# Substitutions in a minibinder against a Paenibacillus protein-tyrosine phosphatase

The target is a protein-tyrosine phosphatase from Paenibacillus.

Target sequence: MAEKSKKSYQALVDNKIFIGGEQDVQSFIEEEKCEVIVDLRAESPDAQLDKEGVVRIHIPLVDKEEGQEKFLKQAVETIVKEAEAGKKVAFHCAAGRSRAGSVAIGTLLALGLSDSVDDAEARIQAIRPEVVVHEKLKKSVAEIFQLDDAKTE

Starting binder sequence: SVYMIAFPMFRELKREVRRRGLTSPAAMRALAEETIARWKRRLRASPDPLTPREEREMVAHFRRLVEHYIAQLQ

Backbone model:
């Protein structure tokens, strides 16, 4: 068994993309040296972080609601683009469970690390077991990746 | 957008690698170039084609996915 303190956040992809809750923002900045913090909470205001060299990007997801393809797409695109530019990126919602989990699913799909919503969720749960993504959010992720358009041959 | 389009391209490549039984990096890279050419034609013929910049970004991202995939198999 690993002997280190269990962190309340996890690395999703290598040492470059991190997932957690709102309580993890200071650790993302100070411990992991993330340059980009993606805040997925619709309930939080538009405000920048008071930290030089760190950018907060606010992409407001409402938990447990359908029809959020635009914001989910925007979140995934932002994370992948910034990570590909060589920046360390963290993303979070309040608890780091459903909204953050839905964006994590999309991120794994966009990076080619999984081919399905269910496989991606299982991979995320292996890293962060508390992730359980609401079915409405998973539906939105499937729609932006065209996975619910099963082809007929 | 660009990253969402690369997903079905990459999935198509992985399925074809498996179907053909490809094992060498060179064969996989050749397939990747075939896949890029097919998708460029498909997307350019669509009612809302990508801009030239977007197409270059899509191709660049797709090639990164392919190289990562090849590395994982080695």
């Amino acid at each position: 068994m690993a002997e280190k303190s269990k962190k309340s956040y996890q690395a999703l992809v290598d040492n470059k993309i991190f997932i957690g809750g709102e309580q993890d923002v200071q650790s993302f900045i100070e411990e992991e040296k993330c340059e980009v913090i993606v805040d997925l909470r619709a309930e939080s205001p538009d405000a920048q972080l008071d930290k030089e060299g760190v950018v907060r990007i606010h992409i407001p997801l409402v938990d447990k609601e359908e029809g959020q393809e635009k914001f989910l797409k925007q979140a995934v695109e932002t994370i992948v683009k910034e990570a590909e530019a060589g920046k360390k990126v963290a993303f979070h919602c309040a608890a780091g469970r459903s909204r953050a989990g839905s964006v994590a699913i999309g991120t794994l799909l966009a990076l080619g690390l999984s081919d399905s919503v269910d496989d991606a969720e299982a991979r995320i749960q292996a890293i962060r077991p508390e992730v359980v993504v609401h079915e409405k959010l998973k539906k939105s992720v499937a729609e932006i990746f065209q996975l619910d358009d099963a082809k007929t041959e | 957008s660009v990253y969402m389009i690369a997903f079905p391209m990459f999935r198509e490549l992985k399925r074809e690698v498996r179907r053909r039984g490809l094992t060498s990096p060179a064969a996989m890279r050749a397939l990747a170039e075939e896949t890029i050419a097919r998708w460029k034609r498909r997307l350019r013929a669509s009612p809302d084609p990508l801009t030239p910049r977007e197409e270059r970004e899509m191709v660049a991202h797709f090639r990164r996915l392919v190289e990562h995939y090849i590395a994982q198999l080695q």

All structures and binding effects described here are computed, not measured.

## Design 1: F7S+H61N

In the starting binder, the first baseline, F7 on helix 1 rests against target L109, D115, F145 and L147. H61 on helix 3 hydrogen-bonds to target E84 and the A110 backbone. The design is predicted to bind far worse and is set aside. No reliable bound arrangement emerges, perhaps because serine cannot replace the ring's nonpolar surface, though H61N may contribute.

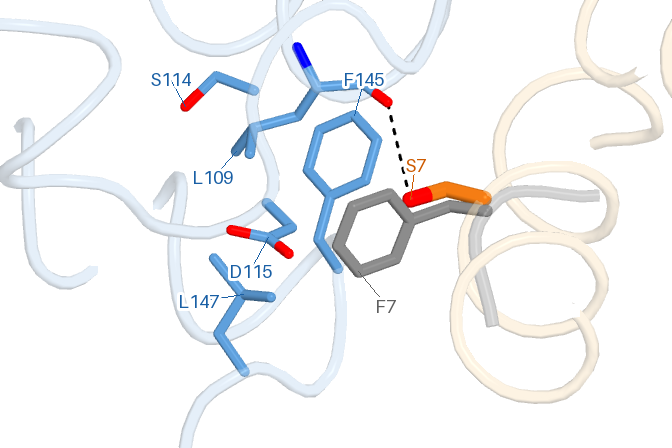
F7S, with the old side chain gray, the new one orange, and target L109, D115, F145 and L147 blue. Dashes in these pictures mark polar contacts in a single prediction; the text counts only contacts that most of the models share.

## Design 2: S1R+M4L

The binder's terminal S1 hydrogen-bonds to target E77, while M4 on helix 1 meets target K73, V76 and F145. By the score, the pair is far inferior. The model cannot place this binder with confidence, so contacts offer no explanation.

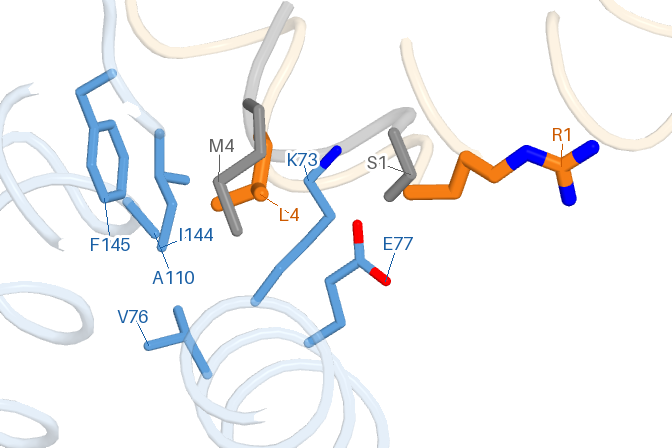
S1R+M4L beside target K73, V76, E77 and F145.

## Design 3: S1H+R64A

Binder S1 bonds to target E77, and R64 on helix 3 forms a salt bridge with target E84. This design is predicted to bind more weakly. H1 holds target E77 through a backbone hydrogen bond, but A64 has no lasting contact, making the lost charge pair a possible cause.

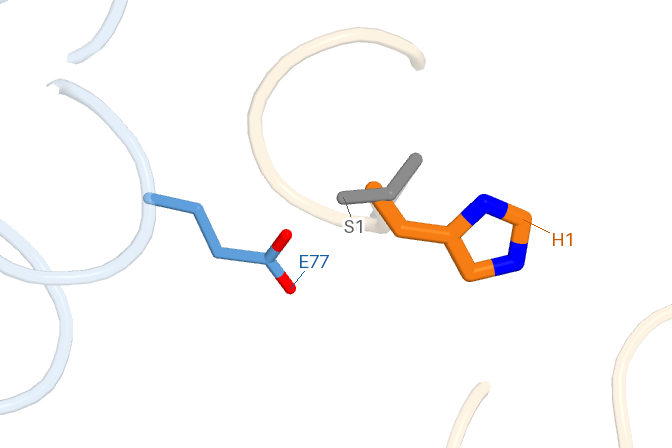
S1H beside target E77.

## Design 4: L65A+H68Y

On binder helix 3, L65 lies against target L111 and H68 grazes target L113. The design is predicted to bind better and becomes the baseline. Y68 hydrogen-bonds to target D14 and contacts both D14 and L113. A65 only brushes target L111, while binder H61 settles against target E84. Tyrosine's longer reach and hydroxyl plausibly help, although neither substitution is tested alone.

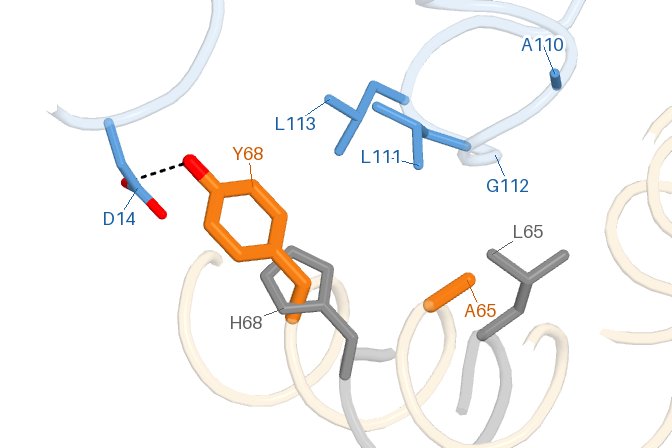
L65A+H68Y near target D14, L111 and L113.

## Design 5: F7V+A65Q

Binder F7 covers the target patch around L109 and F145, and A65 sits at the edge of target L111. Predicted binding is much weaker, with no dependable pose. Valine may be too short for the patch, and glutamine's share is unknown.

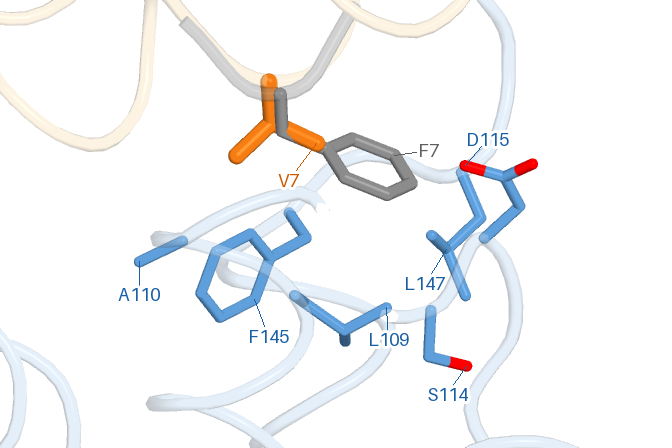
F7V facing target L109, D115, F145 and L147.

## Design 6: F10K+H61Q

F10 on binder helix 1 lies over target G112, while H61 links target E84 and A110. The result is inferior by the score. K10 gains a hydrogen bond to the target G112 backbone and a salt bridge with D115, whereas Q61 keeps target A110 but loses E84. Other contacts form, but binder Y3, M4 and F7 each give up some packing. These losses apparently outweigh the added polar bonds.

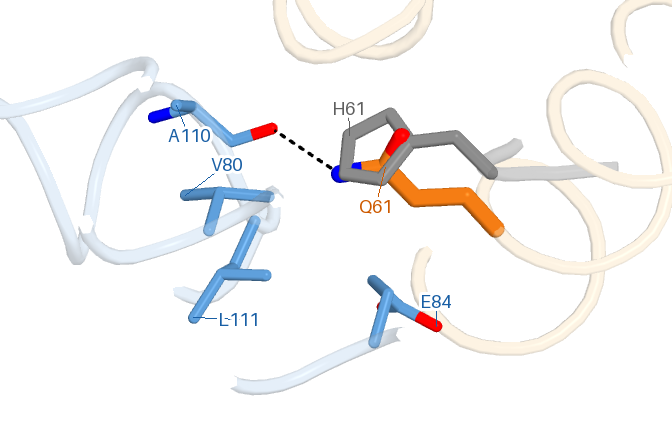
H61Q near target V80, E84, A110 and L111.

## Design 7: L13Y+T51S

Neither binder L13, on helix 1, nor T51, in a loop, touches the target consistently. The design is superior by the score, and both substitutions enter the baseline. Y13 and S51 also lack steady contacts, which leaves the gain unexplained.

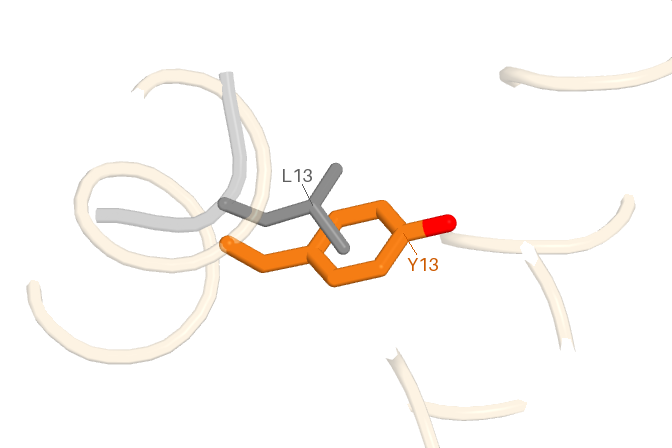
L13Y, with no target residue near enough to draw.

## Design 8: F7V+P47S

Binder F7 now contacts target L109, D115 and F145, while loop residue P47 has no regular target partner. This pair is predicted to bind far worse. V7 reaches only target F145, and S47 stays unengaged. Binder R11 gains a hydrogen bond to the target D115 backbone, but losing the ring probably matters more.

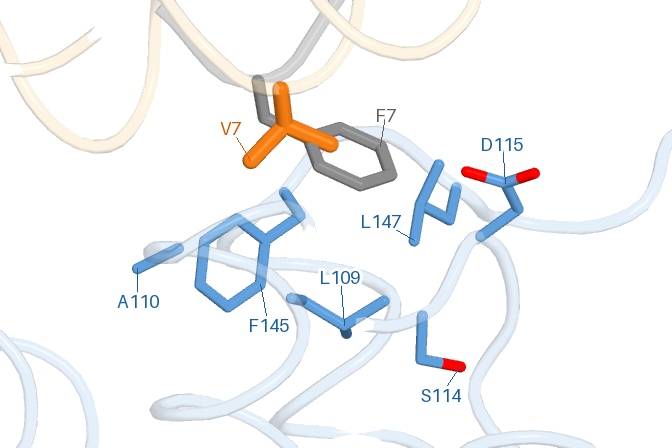
F7V among target L109, A110, D115 and F145.

## Design 9: M4L+F7S

In this baseline, binder M4 spans target K73, V76, E77, I144 and F145, sharing F145 with binder F7. The score marks the design as far inferior. L4 loses target V76 and E77, and S7 retains only target F145. Thinner packing on successive helical turns is the likely cost.

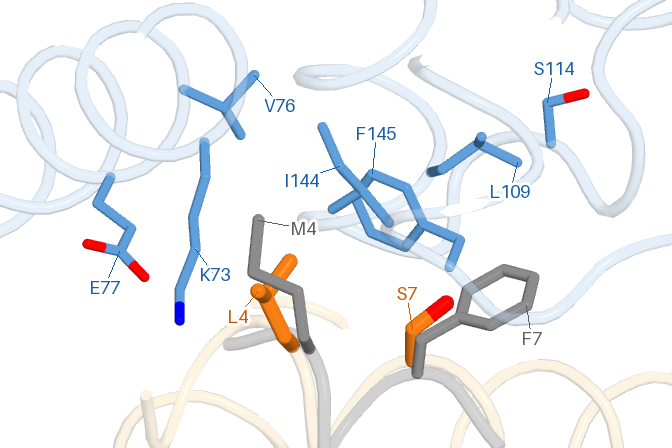
M4L+F7S facing target K73, V76, E77, L109, I144 and F145.

## Design 10: R64L+A65S

Binder R64 pairs with target E84, and A65 skims target L111. The design is predicted to bind about equally well, so the baseline stands. L64 still leans on target E84, and S65 remains peripheral. The salt bridge therefore seems dispensable, and the decline with S1H+R64A may instead reflect lost side-chain bulk or S1H.

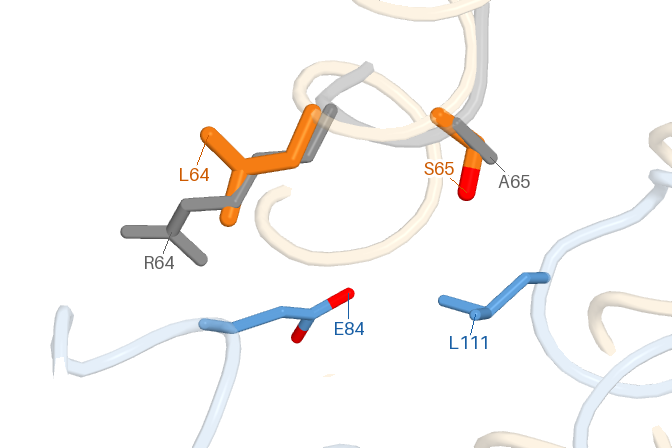
R64L+A65S beside target E84 and L111.

## Design 11: F10Y+H61F

Binder F10 covers target G112, and H61 bonds to target E84 and A110. The pair is predicted to bind far more weakly, and no trustworthy complex results. Phenylalanine lacks histidine's hydrogen-bonding nitrogens, a plausible liability, though F10Y cannot be excluded.

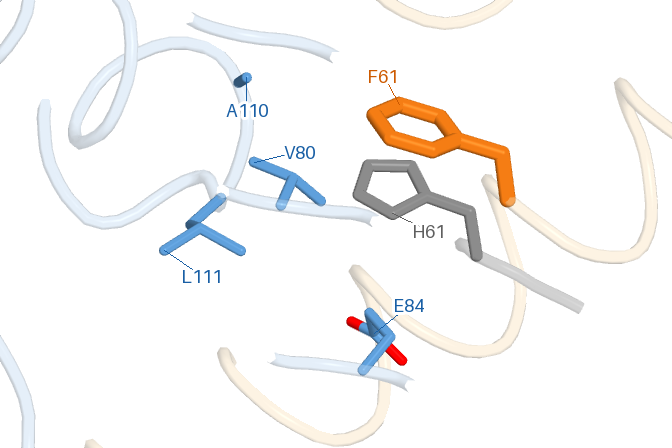
H61F near target V80, E84, A110 and L111.

## Design 12: F7R+R11K

On binder helix 1, F7 and R11 both touch target D115, with F7 also meeting target L109 and F145. The design proves far inferior by the score. Its placement is uncertain, but a charged arginine would be expected to suit those nonpolar neighbours poorly.

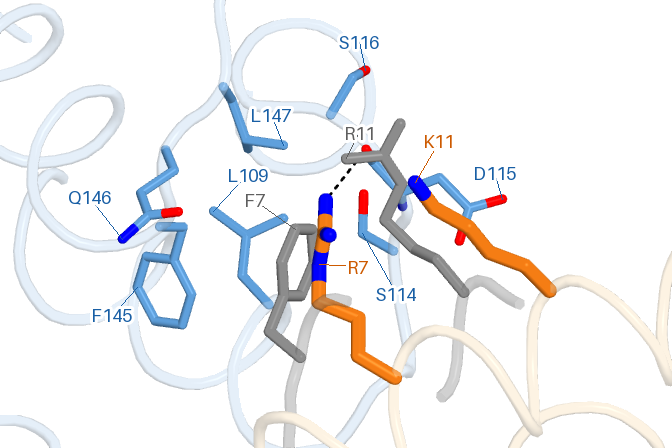
F7R+R11K facing target L109, D115, F145 and L147.

## Design 13: M4F+F10L

Binder M4 lies among target K73, V76, E77, I144 and F145, and F10 rests on target G112. This design is predicted to bind more tightly and becomes the baseline. F4 keeps methionine's partners, while L10 only grazes target A110, L111 and G112. A broad, rigid ring may fill the site better than methionine, although F10L could share the credit.

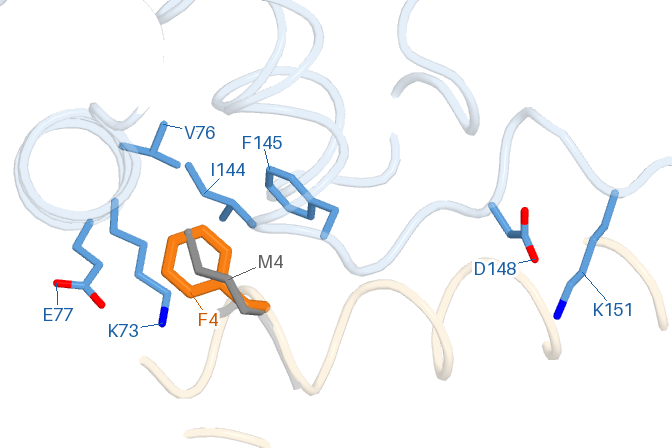
M4F among target K73, V76, E77, I144 and F145.

## Design 14: F4W+H61I

Binder F4 occupies the site by target V76 and I144, while H61 bonds to target E84 and A110. Much worse binding is predicted, without a credible pose. Tryptophan may be too large, and isoleucine's side chain cannot hydrogen-bond. Either could be responsible.

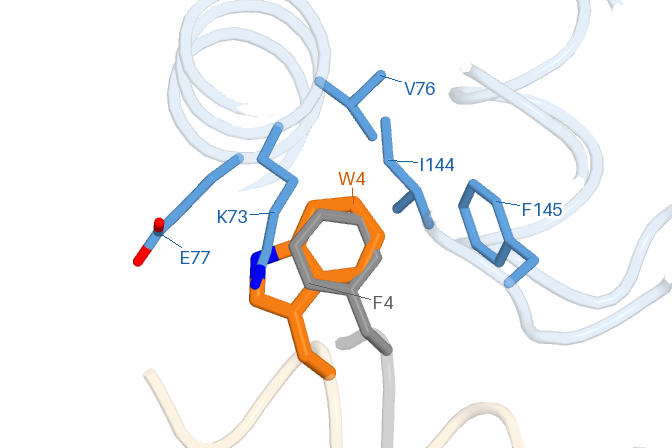
F4W beside target K73, V76, E77, I144 and F145.

## Design 15: Y3K+F7L

Y3 on binder helix 1 lies along target E77, V80 and K81, and F7 meets target L109, D115, F145 and L147. By the score, replacing both is far inferior. The binder's position is unresolved, but removing two aromatic rings probably sacrifices considerable packing.

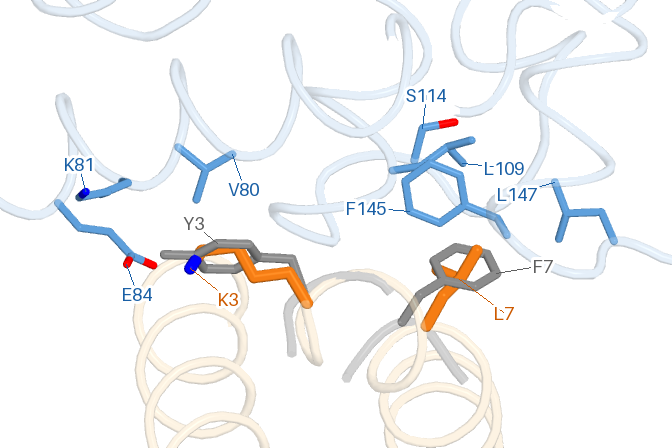
Y3K+F7L facing target V80, K81, L109, F145 and L147.

## Design 16: F4M+Y68H

These substitutions restore starting residues where binder F4 contacts target E77 and its neighbours, and Y68 engages target D14 and L113. The design is predicted to bind worse. M4 loses target E77 and H68 loses target D14, although binder H61 gains target L111. This supports the value of F4 and Y68 without separating their contributions.

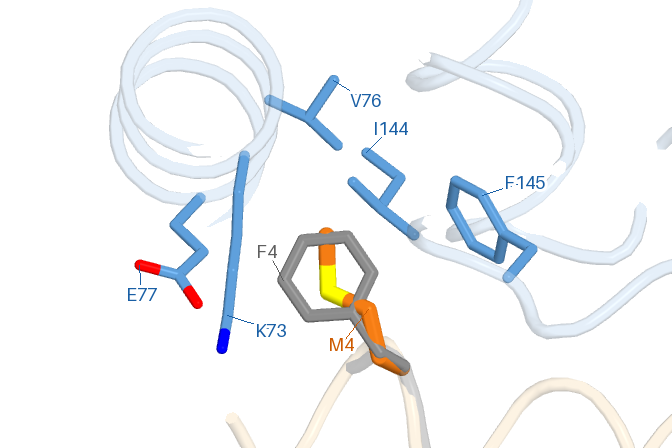
F4M near target K73, V76, E77, I144 and F145.

## Design 17: F4I+K14L

Binder F4 reaches across target V76, E77 and their neighbours. K14, farther along helix 1, hydrogen-bonds to the target G112 backbone and forms a salt bridge with D115. Predicted binding weakens sharply. I4 misses target V76 and E77, L14 merely rests on target G112, and binder Y68 loses target D14. Lost packing and lost polar bonds may both contribute.

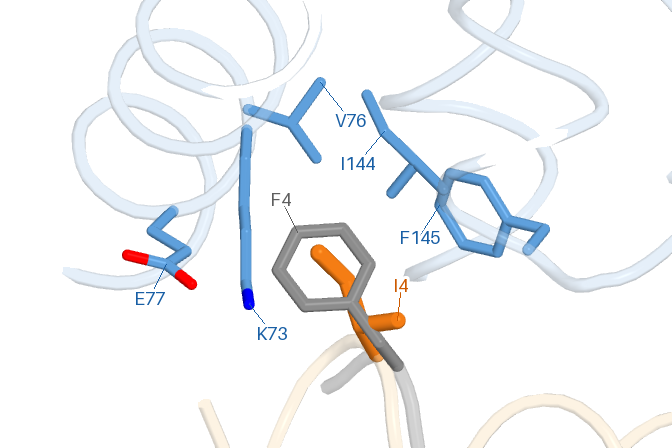
F4I beside target K73, V76, E77, I144 and F145.

## Design 18: S1D+F7G

Binder S1 now only brushes target E77, while F7 covers the patch around target L109 and F145. The design is predicted to bind far worse and has no reliable pose. Glycine removes the ring and may loosen the helix, while aspartate could repel target E77.

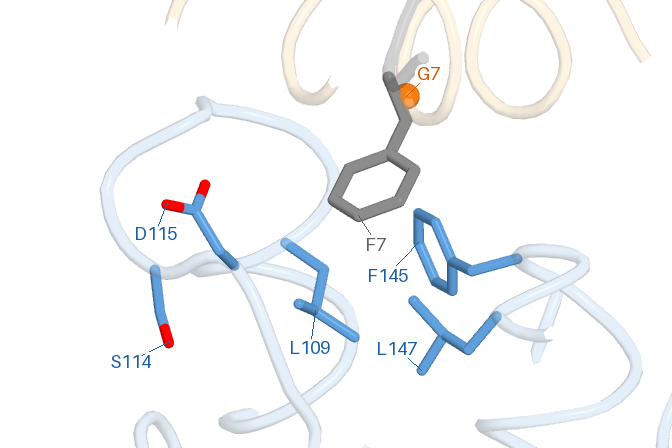
F7G facing target L109, D115, F145 and L147.

## Design 19: F4M+A65I

Binder F4 contacts target K73, V76, E77, I144 and F145, and A65 scarcely reaches target L111. The outcome is far inferior by the score. Yet M4 keeps those partners, I65 presses on target L111, and binder S1 gains target K73, so the contacts do not explain the drop. Because F4M+Y68H suffers less, isoleucine at position 65 may carry its own penalty.

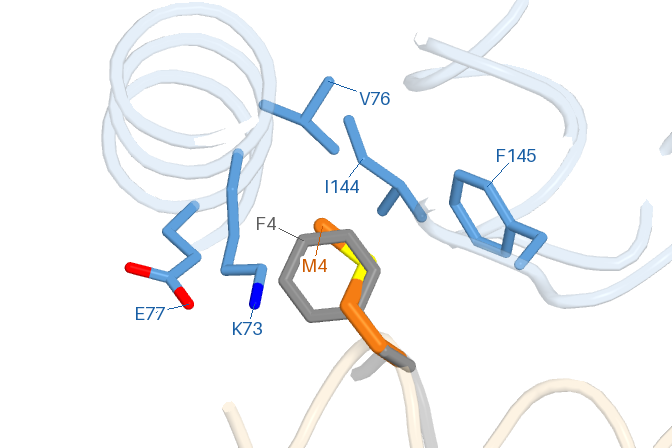
F4M among target K73, V76, E77, I144 and F145.

## The best design: M4F+F10L+L13Y+T51S+L65A+H68Y

Design 13, which carries forward the substitutions of designs 4 and 7, is the best overall and is predicted to bind far better than the start.

Final binder sequence: SVYFIAFPMLREYKREVRRRGLTSPAAMRALAEETIARWKRRLRASPDPLSPREEREMVAHFRRAVEYYIAQLQ

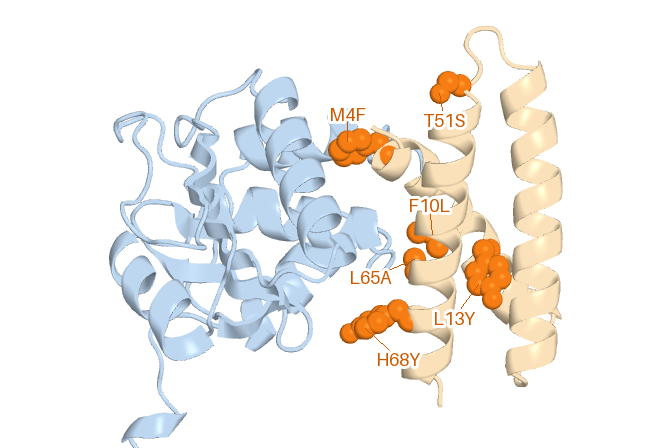
The whole final complex, with the target pale blue, the binder pale orange, and side chains that differ from the start as orange spheres.

## What the predictions favor

On binder helix 1, the predictions favor an aromatic face: Y3 along target V80 and K81, F4 by target V76 and I144, and F7 over target L109, F145 and L147. The case for F7 is strongest, since every design replacing it is far inferior by the score. Position 4 accommodates methionine but appears to prefer phenylalanine, and designs with leucine, isoleucine or tryptophan there fare poorly.

Around this face, the favored side chains are polar. Binder K14 bonds to target G112 and D115, with R11 also resting on D115. Binder H61 links target E84 and A110, and Y68 reaches target D14. Binder position 64 seems to accept arginine or leucine, while position 65 does best small, as alanine or serine. Binder L10, Y13 and S51 accompany gains without an evident contact role.

The predictions discourage shrinking or charging the aromatic face, replacing H61, removing the K14 charge, and enlarging position 65. Since every design changes two residues, each of these preferences remains an inference.